Biochemist: Which surface of the target, a DUF4312 family protein from Bacillota, does this nanobody cover? Here are the starting sequences.

Target: MTERQCMETIKREFIIESSGRSKEEAIGSIFEKLRKQTYYEIEGTVLHMEPLEVYNVSEHKKEHTEKFLWLFMPRNKAEYTLKLKIIVLIKYIPN

Nanobody: QVQLVESGGGSAQPGGSLRLSCAVSGSTSRIATMGWFRQAPGKQRELVARIERRDGEKNYADSVKGRFTISRDNGWNTVYLQSNSLKPEDSAVYYCNVIKSYDGGLIYTHYWGQGTQVTVSS

Predicted structure:
Amino acid sequence: MTERQCMETIKREFIIESSGRSKEEAIGSIFEKLRKQTYYEIEGTVLHMEPLEVYNVSEHKKEHTEKFLWLFMPRNKAEYTLKLKIIVLIKYIPN
Amino acid sequence: QVQLVESGGGSAQPGGSLRLSCAVSGSTSRIATMGWFRQAPGKQRELVARIERRDGEKNYADSVKGRFTISRDNGWNTVYLQSNSLKPEDSAVYYCNVIKSYDGGLIYTHYWGQGTQVTVSS
Repeated sequence: MTERQCMETIKREFIIESSGRSKEEAIGSIFEKLRKQTYYEIEGTVLHMEPLEVYNVSEHKKEHTEKFLWLFMPRNKAEYTLKLKIIVLIKYIPN
Repeated sequence: QVQLVESGGGSAQPGGSLRLSCAVSGSTSRIATMGWFRQAPGKQRELVARIERRDGEKNYADSVKGRFTISRDNGWNTVYLQSNSLKPEDSAVYYCNVIKSYDGGLIYTHYWGQGTQVTVSS
């Protein structure tokens, strides 16, 4: 009797751009996109997803001031657009 | 999801030619770019040639312009690299690369073959 190994291990390279009101929010949005894209592309059941390498490809901060009325304090709002290259190790069982 | 299989590598003498092929299996939808990269020992992987799906534009590294030609079949199931006037500095592992684009260009997925060795004797 011989058990059969049924897990596959691959690396996939993604370049993902997203934005947020902070760098942390932009990073979180990128990783949410990464998870969704991985499940979309993998024909099987993902068991493990591990970012091995992350590179900053580009980063842009855009600021503007919001004013509501002269009686309210002006507030600065920032928008970070971040592009990351991510090498991901994916372990899955094929369909 | 796609799988890439390179072929056509091997040994050549200076001035010789090799034709590399890359078979693309799986879905070819969303392919934005096909191309070839190479990596010599101790060096970083570098672009050799790339062809864009949208307009058919081809881009070459300066070191191979006029000597190498990238092409593909009509179905985007095979990409070729015709490598002429080979030099010892062309020796490297050559990798097929396919890029798929999603979300209006905000997500790219890179697919890589396992590589084929090209050796040009000195």

Structural biologist: It covers an exposed strand, target Arg12 to Glu17, and the neighbouring helix face bearing Lys33, Gln37, Tyr40 and Glu41. The nanobody's CDR3 pairs with that strand, backbone to backbone, through Leu106, Tyr108 and His110, while Tyr102, Asp103, Ile107, Thr109 and Tyr111 reach the helix. Numbering runs sequentially along each chain, with no antibody scheme. All the structures and binding outcomes here are computed, and none is measured.

Biochemist: What does the substitution T109D do to the nanobody?

Structural biologist: Predicted binding is sharply reduced. Thr109 lies against target Arg12, Phe14 and Glu41, and hydrogen-bonds to that glutamate. With aspartate, the complex cannot be placed reliably, so the new contacts are unknown. A carboxylate would plausibly be uncomfortable between an aromatic ring and another acid.

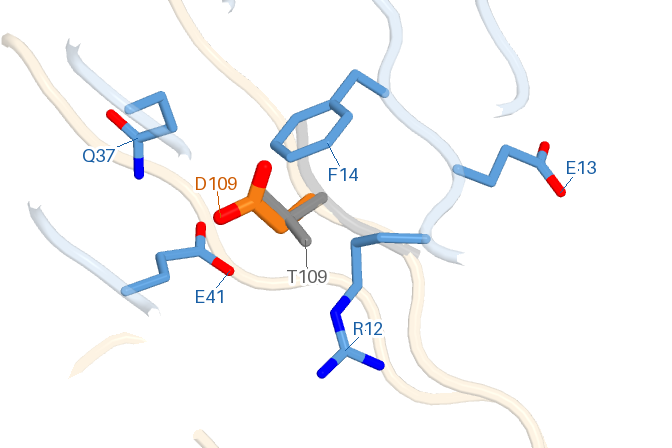
T109D laid onto the earlier design's pose, with the old side chain gray, the new one orange, and target residues including Arg12, Phe14 and Glu41 blue. Throughout, dashed lines are the polar contacts of just the one model drawn; only those that persist from model to model count as bonds in the text.

Biochemist: And Y108F, one position back?

Structural biologist: That mutant comes out far behind in the prediction. Tyr108 rests against target Ile15 and shares a backbone hydrogen bond with it. Phenylalanine should be able to do both, yet no trustworthy arrangement of the complex emerges. The contacts don't explain why losing the hydroxyl costs so much.

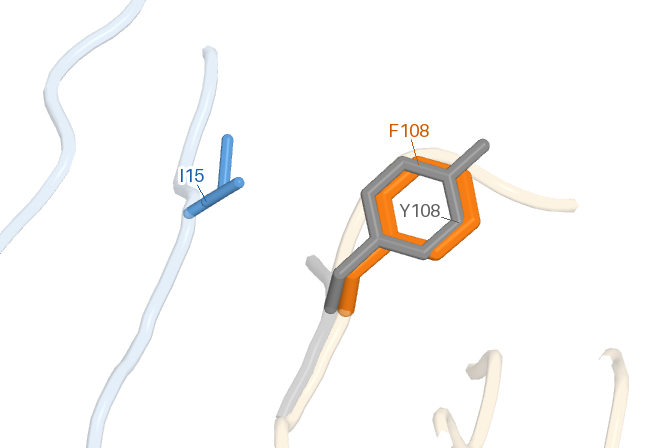
Y108F laid onto the earlier design's pose, beside target Ile15.

Biochemist: How does H110R fare?

Structural biologist: Predicted binding is reduced. Like histidine, arginine lies against target Glu13 and bonds to its backbone, and it adds a salt bridge to the same residue. Meanwhile, the nanobody's framework Gln1 loses a hydrogen bond to the backbone of target Glu43. An exposed ion pair may be too weak a reward for immobilising such a flexible side chain.

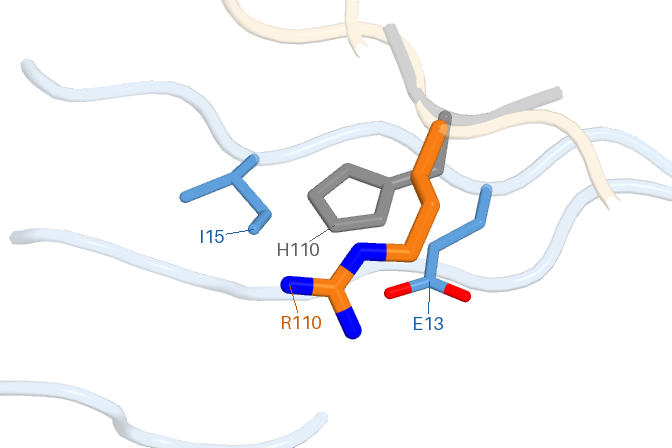
H110R beside target Glu13 and Ile15.

Biochemist: What happens with Y111G?

Structural biologist: The prediction puts it a long way behind. Tyr111 leans on target Arg12 and hydrogen-bonds to Glu41, linking strand and helix. Glycine makes no lasting contact, and the nanobody's Thr109 also loses touch with Arg12. The tyrosine probably supports the surrounding packing as well as supplying its own.

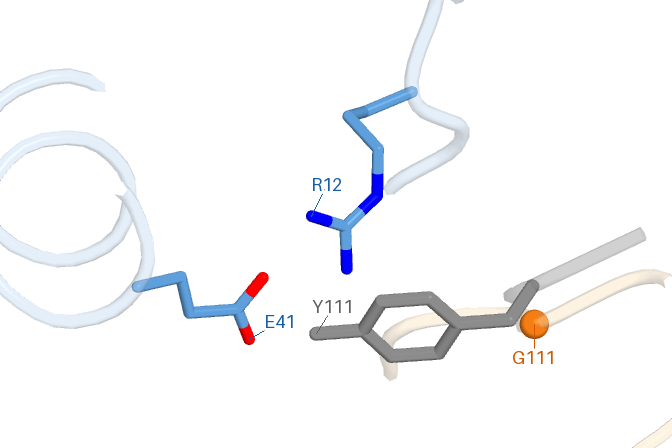
Y111G with target Arg12 and Glu41.

Biochemist: What about a positive charge at 109, with T109K?

Structural biologist: Predicted binding is again greatly reduced. The model finds no dependable docking to replace threonine's fit against target Arg12, Phe14 and Glu41. Lysine might in principle pair with Glu41, but it is long and would bring its charge near Arg12. Since both charges do badly, I infer that this spot prefers something compact and neutral.

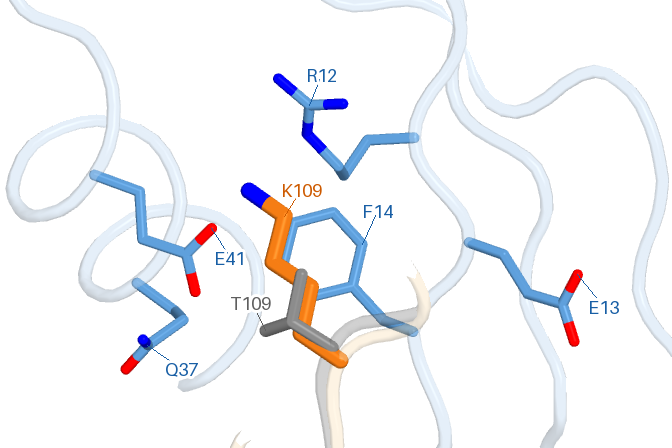
T109K laid onto the earlier design's pose, near target Arg12, Phe14 and Glu41.

Biochemist: Where does Y102F land?

Structural biologist: Predicted binding is essentially unchanged. Tyr102 lies across target Gln37, Tyr40 and Glu41 on the helix, with a hydrogen bond to Glu41. Phenylalanine gives up that bond but touches the same residues, which suggests the hydroxyl contributes little. The starting design stays the running best.

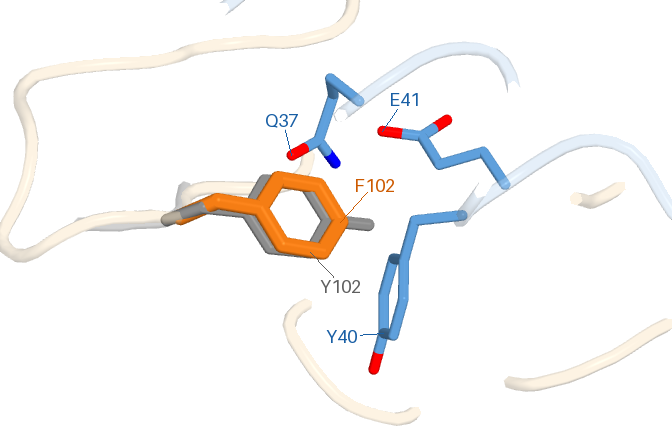
Y102F against target Gln37, Tyr40 and Glu41.

Biochemist: And I107G?

Structural biologist: It falls far behind in the prediction. Ile107 fits between strand and helix, against target Ile16, Lys33 and Gln37, and the glycine mutant has no reliably modelled complex. Removing the side chain likely empties a hydrophobic niche, lined partly by the carbon stems of those polar residues, and may loosen the CDR3 backbone too.

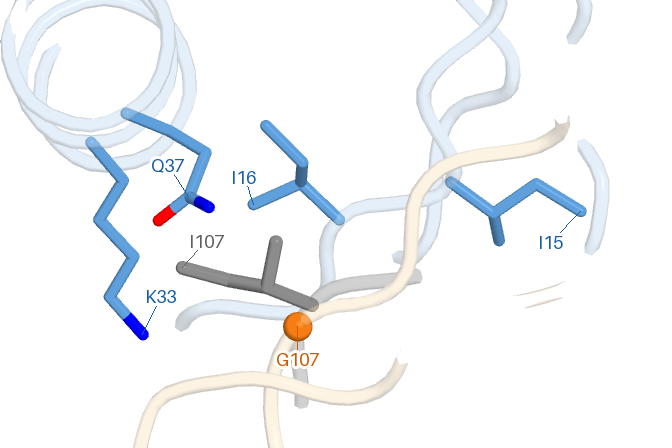
I107G laid onto the earlier design's pose, near target Ile16, Lys33 and Gln37.

Biochemist: Back at 110, what does H110V give?

Structural biologist: Predicted binding is greatly improved. Valine keeps histidine's backbone bond and packing with target Glu13, and also touches Ile15, although the nanobody's Tyr102 stops packing against Glu41. Valine branches at its beta carbon and favors strand geometry, so it probably steadies the pairing while giving Ile15 a nonpolar partner. This mutant becomes the running best, and H110V is carried forward.

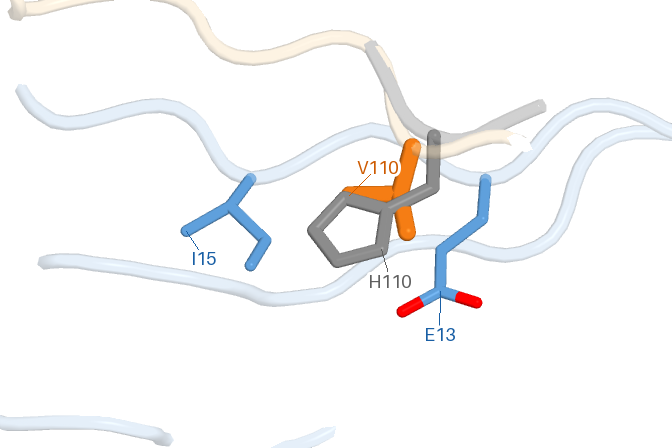
H110V beside target Glu13 and Ile15.

Biochemist: On that background, how does Y102N do?

Structural biologist: It comes out behind in the prediction. Asparagine still touches target Gln37, but loses tyrosine's contact with Tyr40 and its hydrogen bond to Glu41. Since phenylalanine managed without that bond, the likelier cost is the missing ring, whose broad face covers the helix.

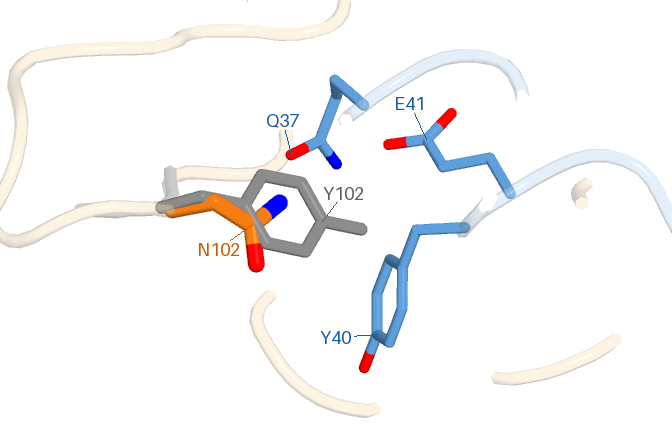
Y102N with target Gln37, Tyr40 and Glu41.

Biochemist: What is the effect of L106A?

Structural biologist: Predicted binding stays about level. Alanine preserves the backbone hydrogen bond to target Glu17 while dropping leucine's packing against it. The nanobody's Thr109 also loses its hydrogen bond to Glu41, at no evident cost. Position 106 seems to contribute mainly through its backbone, and the running best keeps leucine.

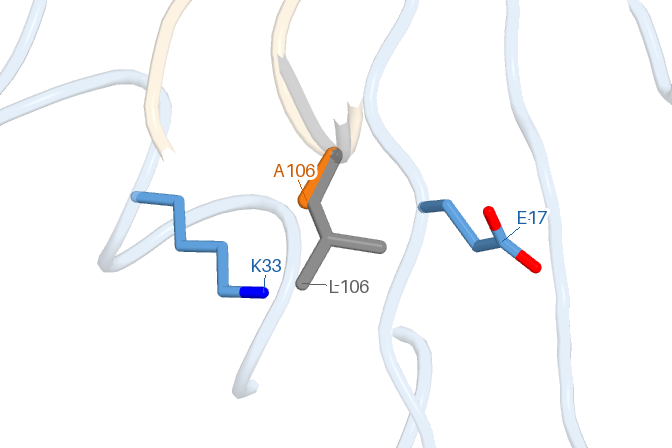
L106A near target Glu17 and Lys33.

Biochemist: And T109V?

Structural biologist: This one comes out ahead in the prediction. Valine has threonine's shape, with a methyl replacing the hydroxyl. It keeps the contacts with target Arg12 and Phe14, gives up the packing and hydrogen bond with Glu41, and touches Gln37 instead. A nonpolar group presumably suits the space beside Phe14 better. The running best now carries T109V/H110V.

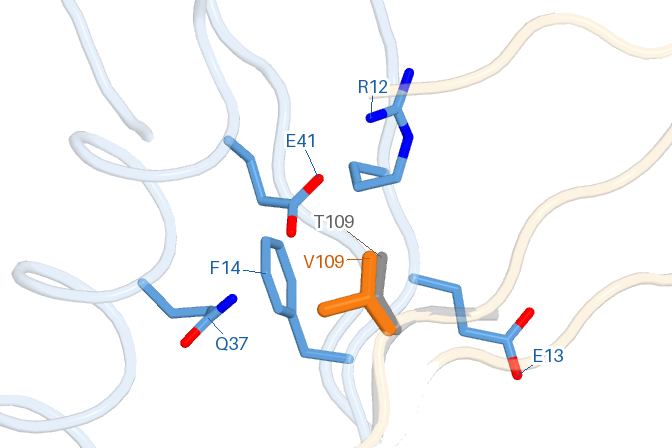
T109V among target Arg12, Phe14, Gln37 and Glu41.

Biochemist: What does V110D do from there?

Structural biologist: Predicted binding is heavily reduced. Aspartate retains the backbone bond and packing with target Glu13, but puts a negative charge close to that acid and loses valine's contact with Ile15. The nanobody's Gln1 also lets go of target Glu43. Charge repulsion and aspartate's poor fit to strands are both plausible contributors.

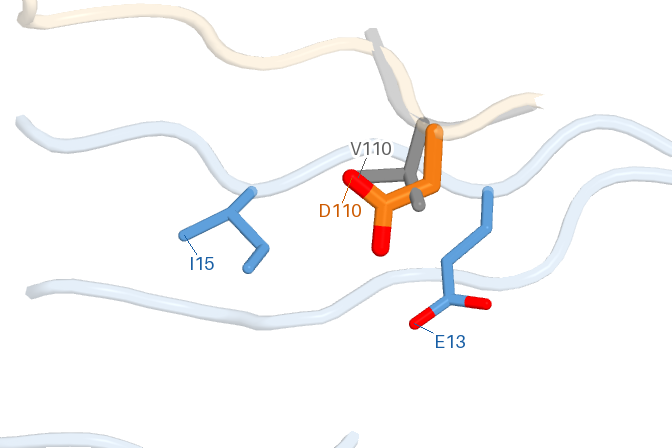
V110D beside target Glu13 and Ile15.

Biochemist: How about L106Q?

Structural biologist: Predicted binding hardly moves. Glutamine keeps the backbone bond to target Glu17 and trades leucine's packing there for a hydrogen bond to Lys33. Surface polar groups already bond well with water, which may be why the new bond brings no net gain.

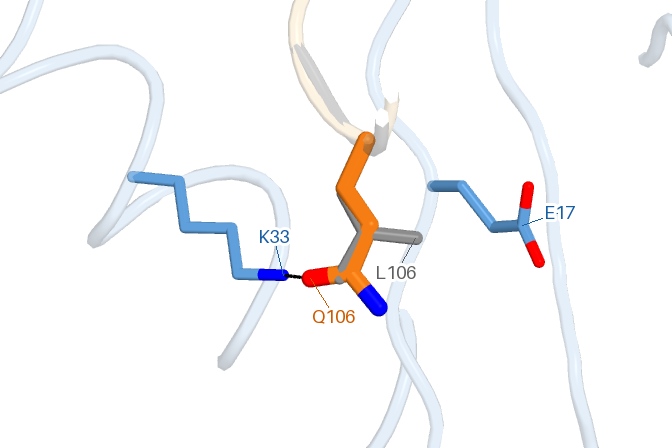
L106Q with target Glu17 and Lys33.

Biochemist: And L106K at the same position?

Structural biologist: Predicted binding is much the same again. Lysine lies along target Glu17 and bonds to its backbone, as leucine does, without forming a salt bridge. Small, polar and positive side chains all score alike here, consistent with the backbone doing the work. Leucine stays.

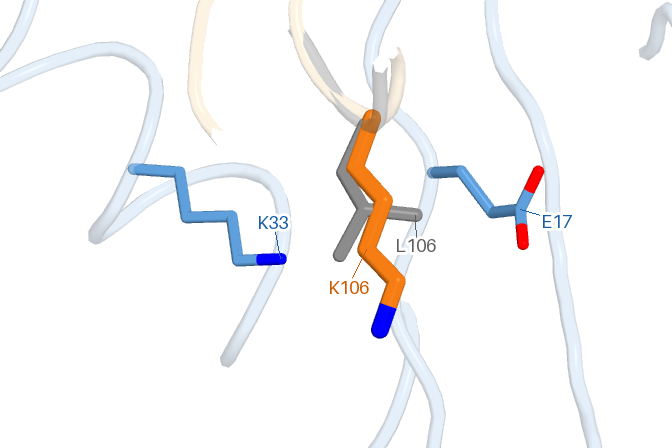
L106K near target Glu17 and Lys33.

Biochemist: What comes of Y102L?

Structural biologist: Predicted binding is reduced. In the running best, Tyr102 rests on target Gln37 and Tyr40. Leucine reaches only Gln37, and the nanobody's Val109 loses its own contact with that glutamine. Leucine and asparagine both miss Tyr40, so being hydrophobic appears insufficient without the reach of a ring.

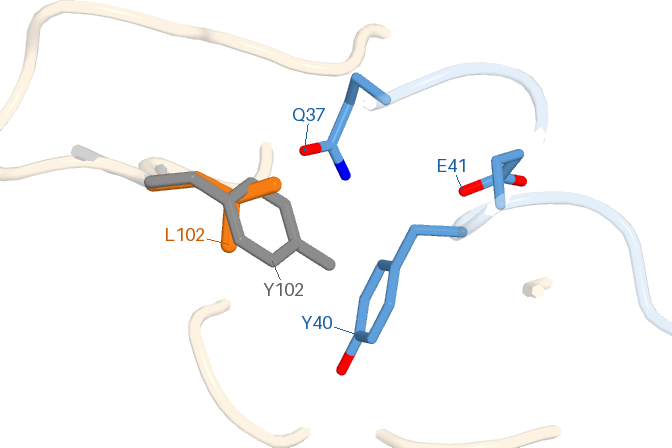
Y102L with target Gln37, Tyr40 and Glu41.

Biochemist: Where does Y111R end up?

Structural biologist: Behind the running best in the prediction. Arginine still lies against target Arg12, but brings like charges together and lacks tyrosine's hydrogen bond to Glu41. The nanobody's Lys100 gains a salt bridge to Glu41, while its Val109 loses target Arg12 and its Gln1 loses target Glu43. As with glycine, replacing the tyrosine seems to unsettle the packing around Arg12.

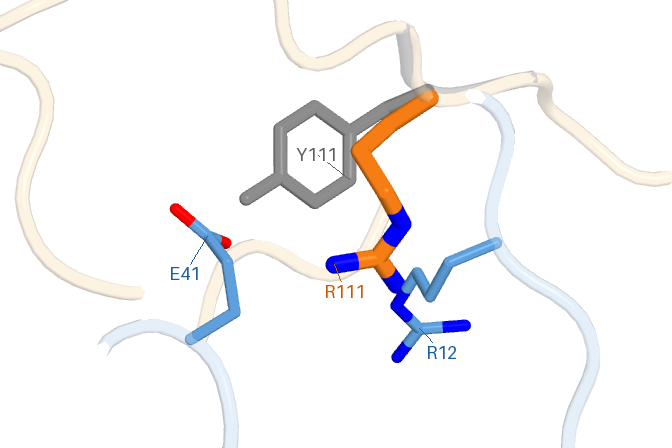
Y111R with target Arg12 and Glu41.

Biochemist: What does Y102F do now that both valines are present?

Structural biologist: Predicted binding is effectively unchanged. In this background Tyr102 has no steady hydrogen bond to target Glu41, and phenylalanine reproduces its contacts with Gln37 and Tyr40. That supports the ring as the useful part. The running best retains tyrosine.

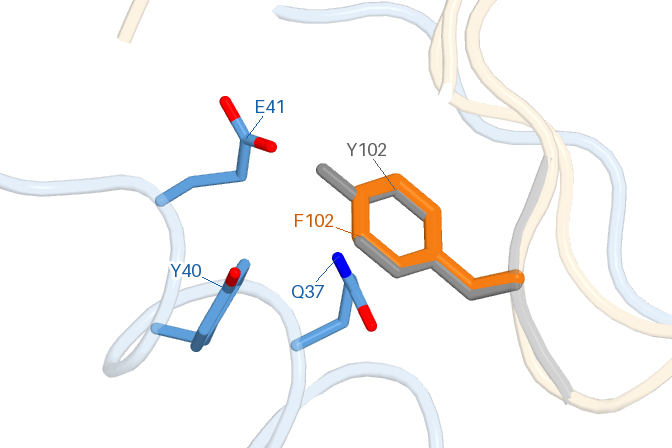
Y102F against target Gln37, Tyr40 and Glu41.

Biochemist: And Y108G?

Structural biologist: It comes out behind in the prediction. Glycine holds the backbone bond to target Ile15 but has no side chain to cover it, and the nanobody's Gln1 loses its bond to target Glu43. Lost packing and added flexibility could account for this drop. They cannot explain the larger one with phenylalanine, though that arose in the starting background.

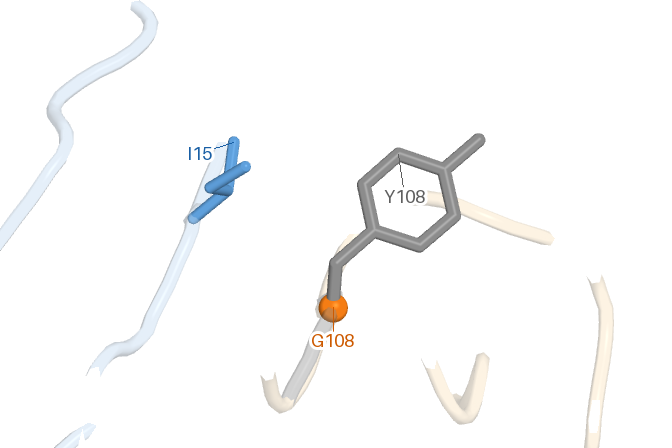
Y108G beside target Ile15.

Biochemist: So which design is best overall?

Structural biologist: The T109V/H110V mutant, whose predicted binding is far better than the starting design's and whose interface is modelled with confidence.

Final nanobody: QVQLVESGGGSAQPGGSLRLSCAVSGSTSRIATMGWFRQAPGKQRELVARIERRDGEKNYADSVKGRFTISRDNGWNTVYLQSNSLKPEDSAVYYCNVIKSYDGGLIYVVYWGQGTQVTVSS

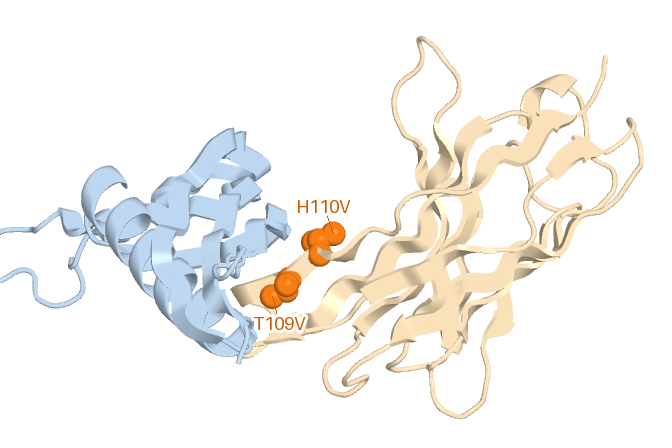
The whole final complex, with the target pale blue, the nanobody pale orange, and the side chains changed by T109V/H110V as orange spheres.

Biochemist: What does this target want from a binder?

Structural biologist: The predictions favor a CDR3 that pairs its backbone with target Glu13, Ile15 and Glu17 and presents compact, branched, nonpolar side chains. That means nanobody Ile107 between strand and helix, Val109 beside target Phe14, and Val110 reaching target Ile15.

Around these, they favor an aromatic ring at nanobody position 102 to cover target Tyr40, and tyrosine at both 108 and 111, the former against target Ile15 and the latter spanning Arg12 and Glu41. Position 106 tolerates every replacement tried. The nanobody's Asp103 forms a salt bridge with target Lys33 and its Trp112 hydrogen-bonds to target Glu13, but no substitution tests either.

The predictions argue against either charge at nanobody positions 109 and 110, arginine at 111, glycine at 107, 108 or 111, phenylalanine at 108, and losing the ring at 102. Although this target surface is rich in charged residues, the predicted gains come from nonpolar fit along the paired strand, and the mutants that add a salt bridge come out behind.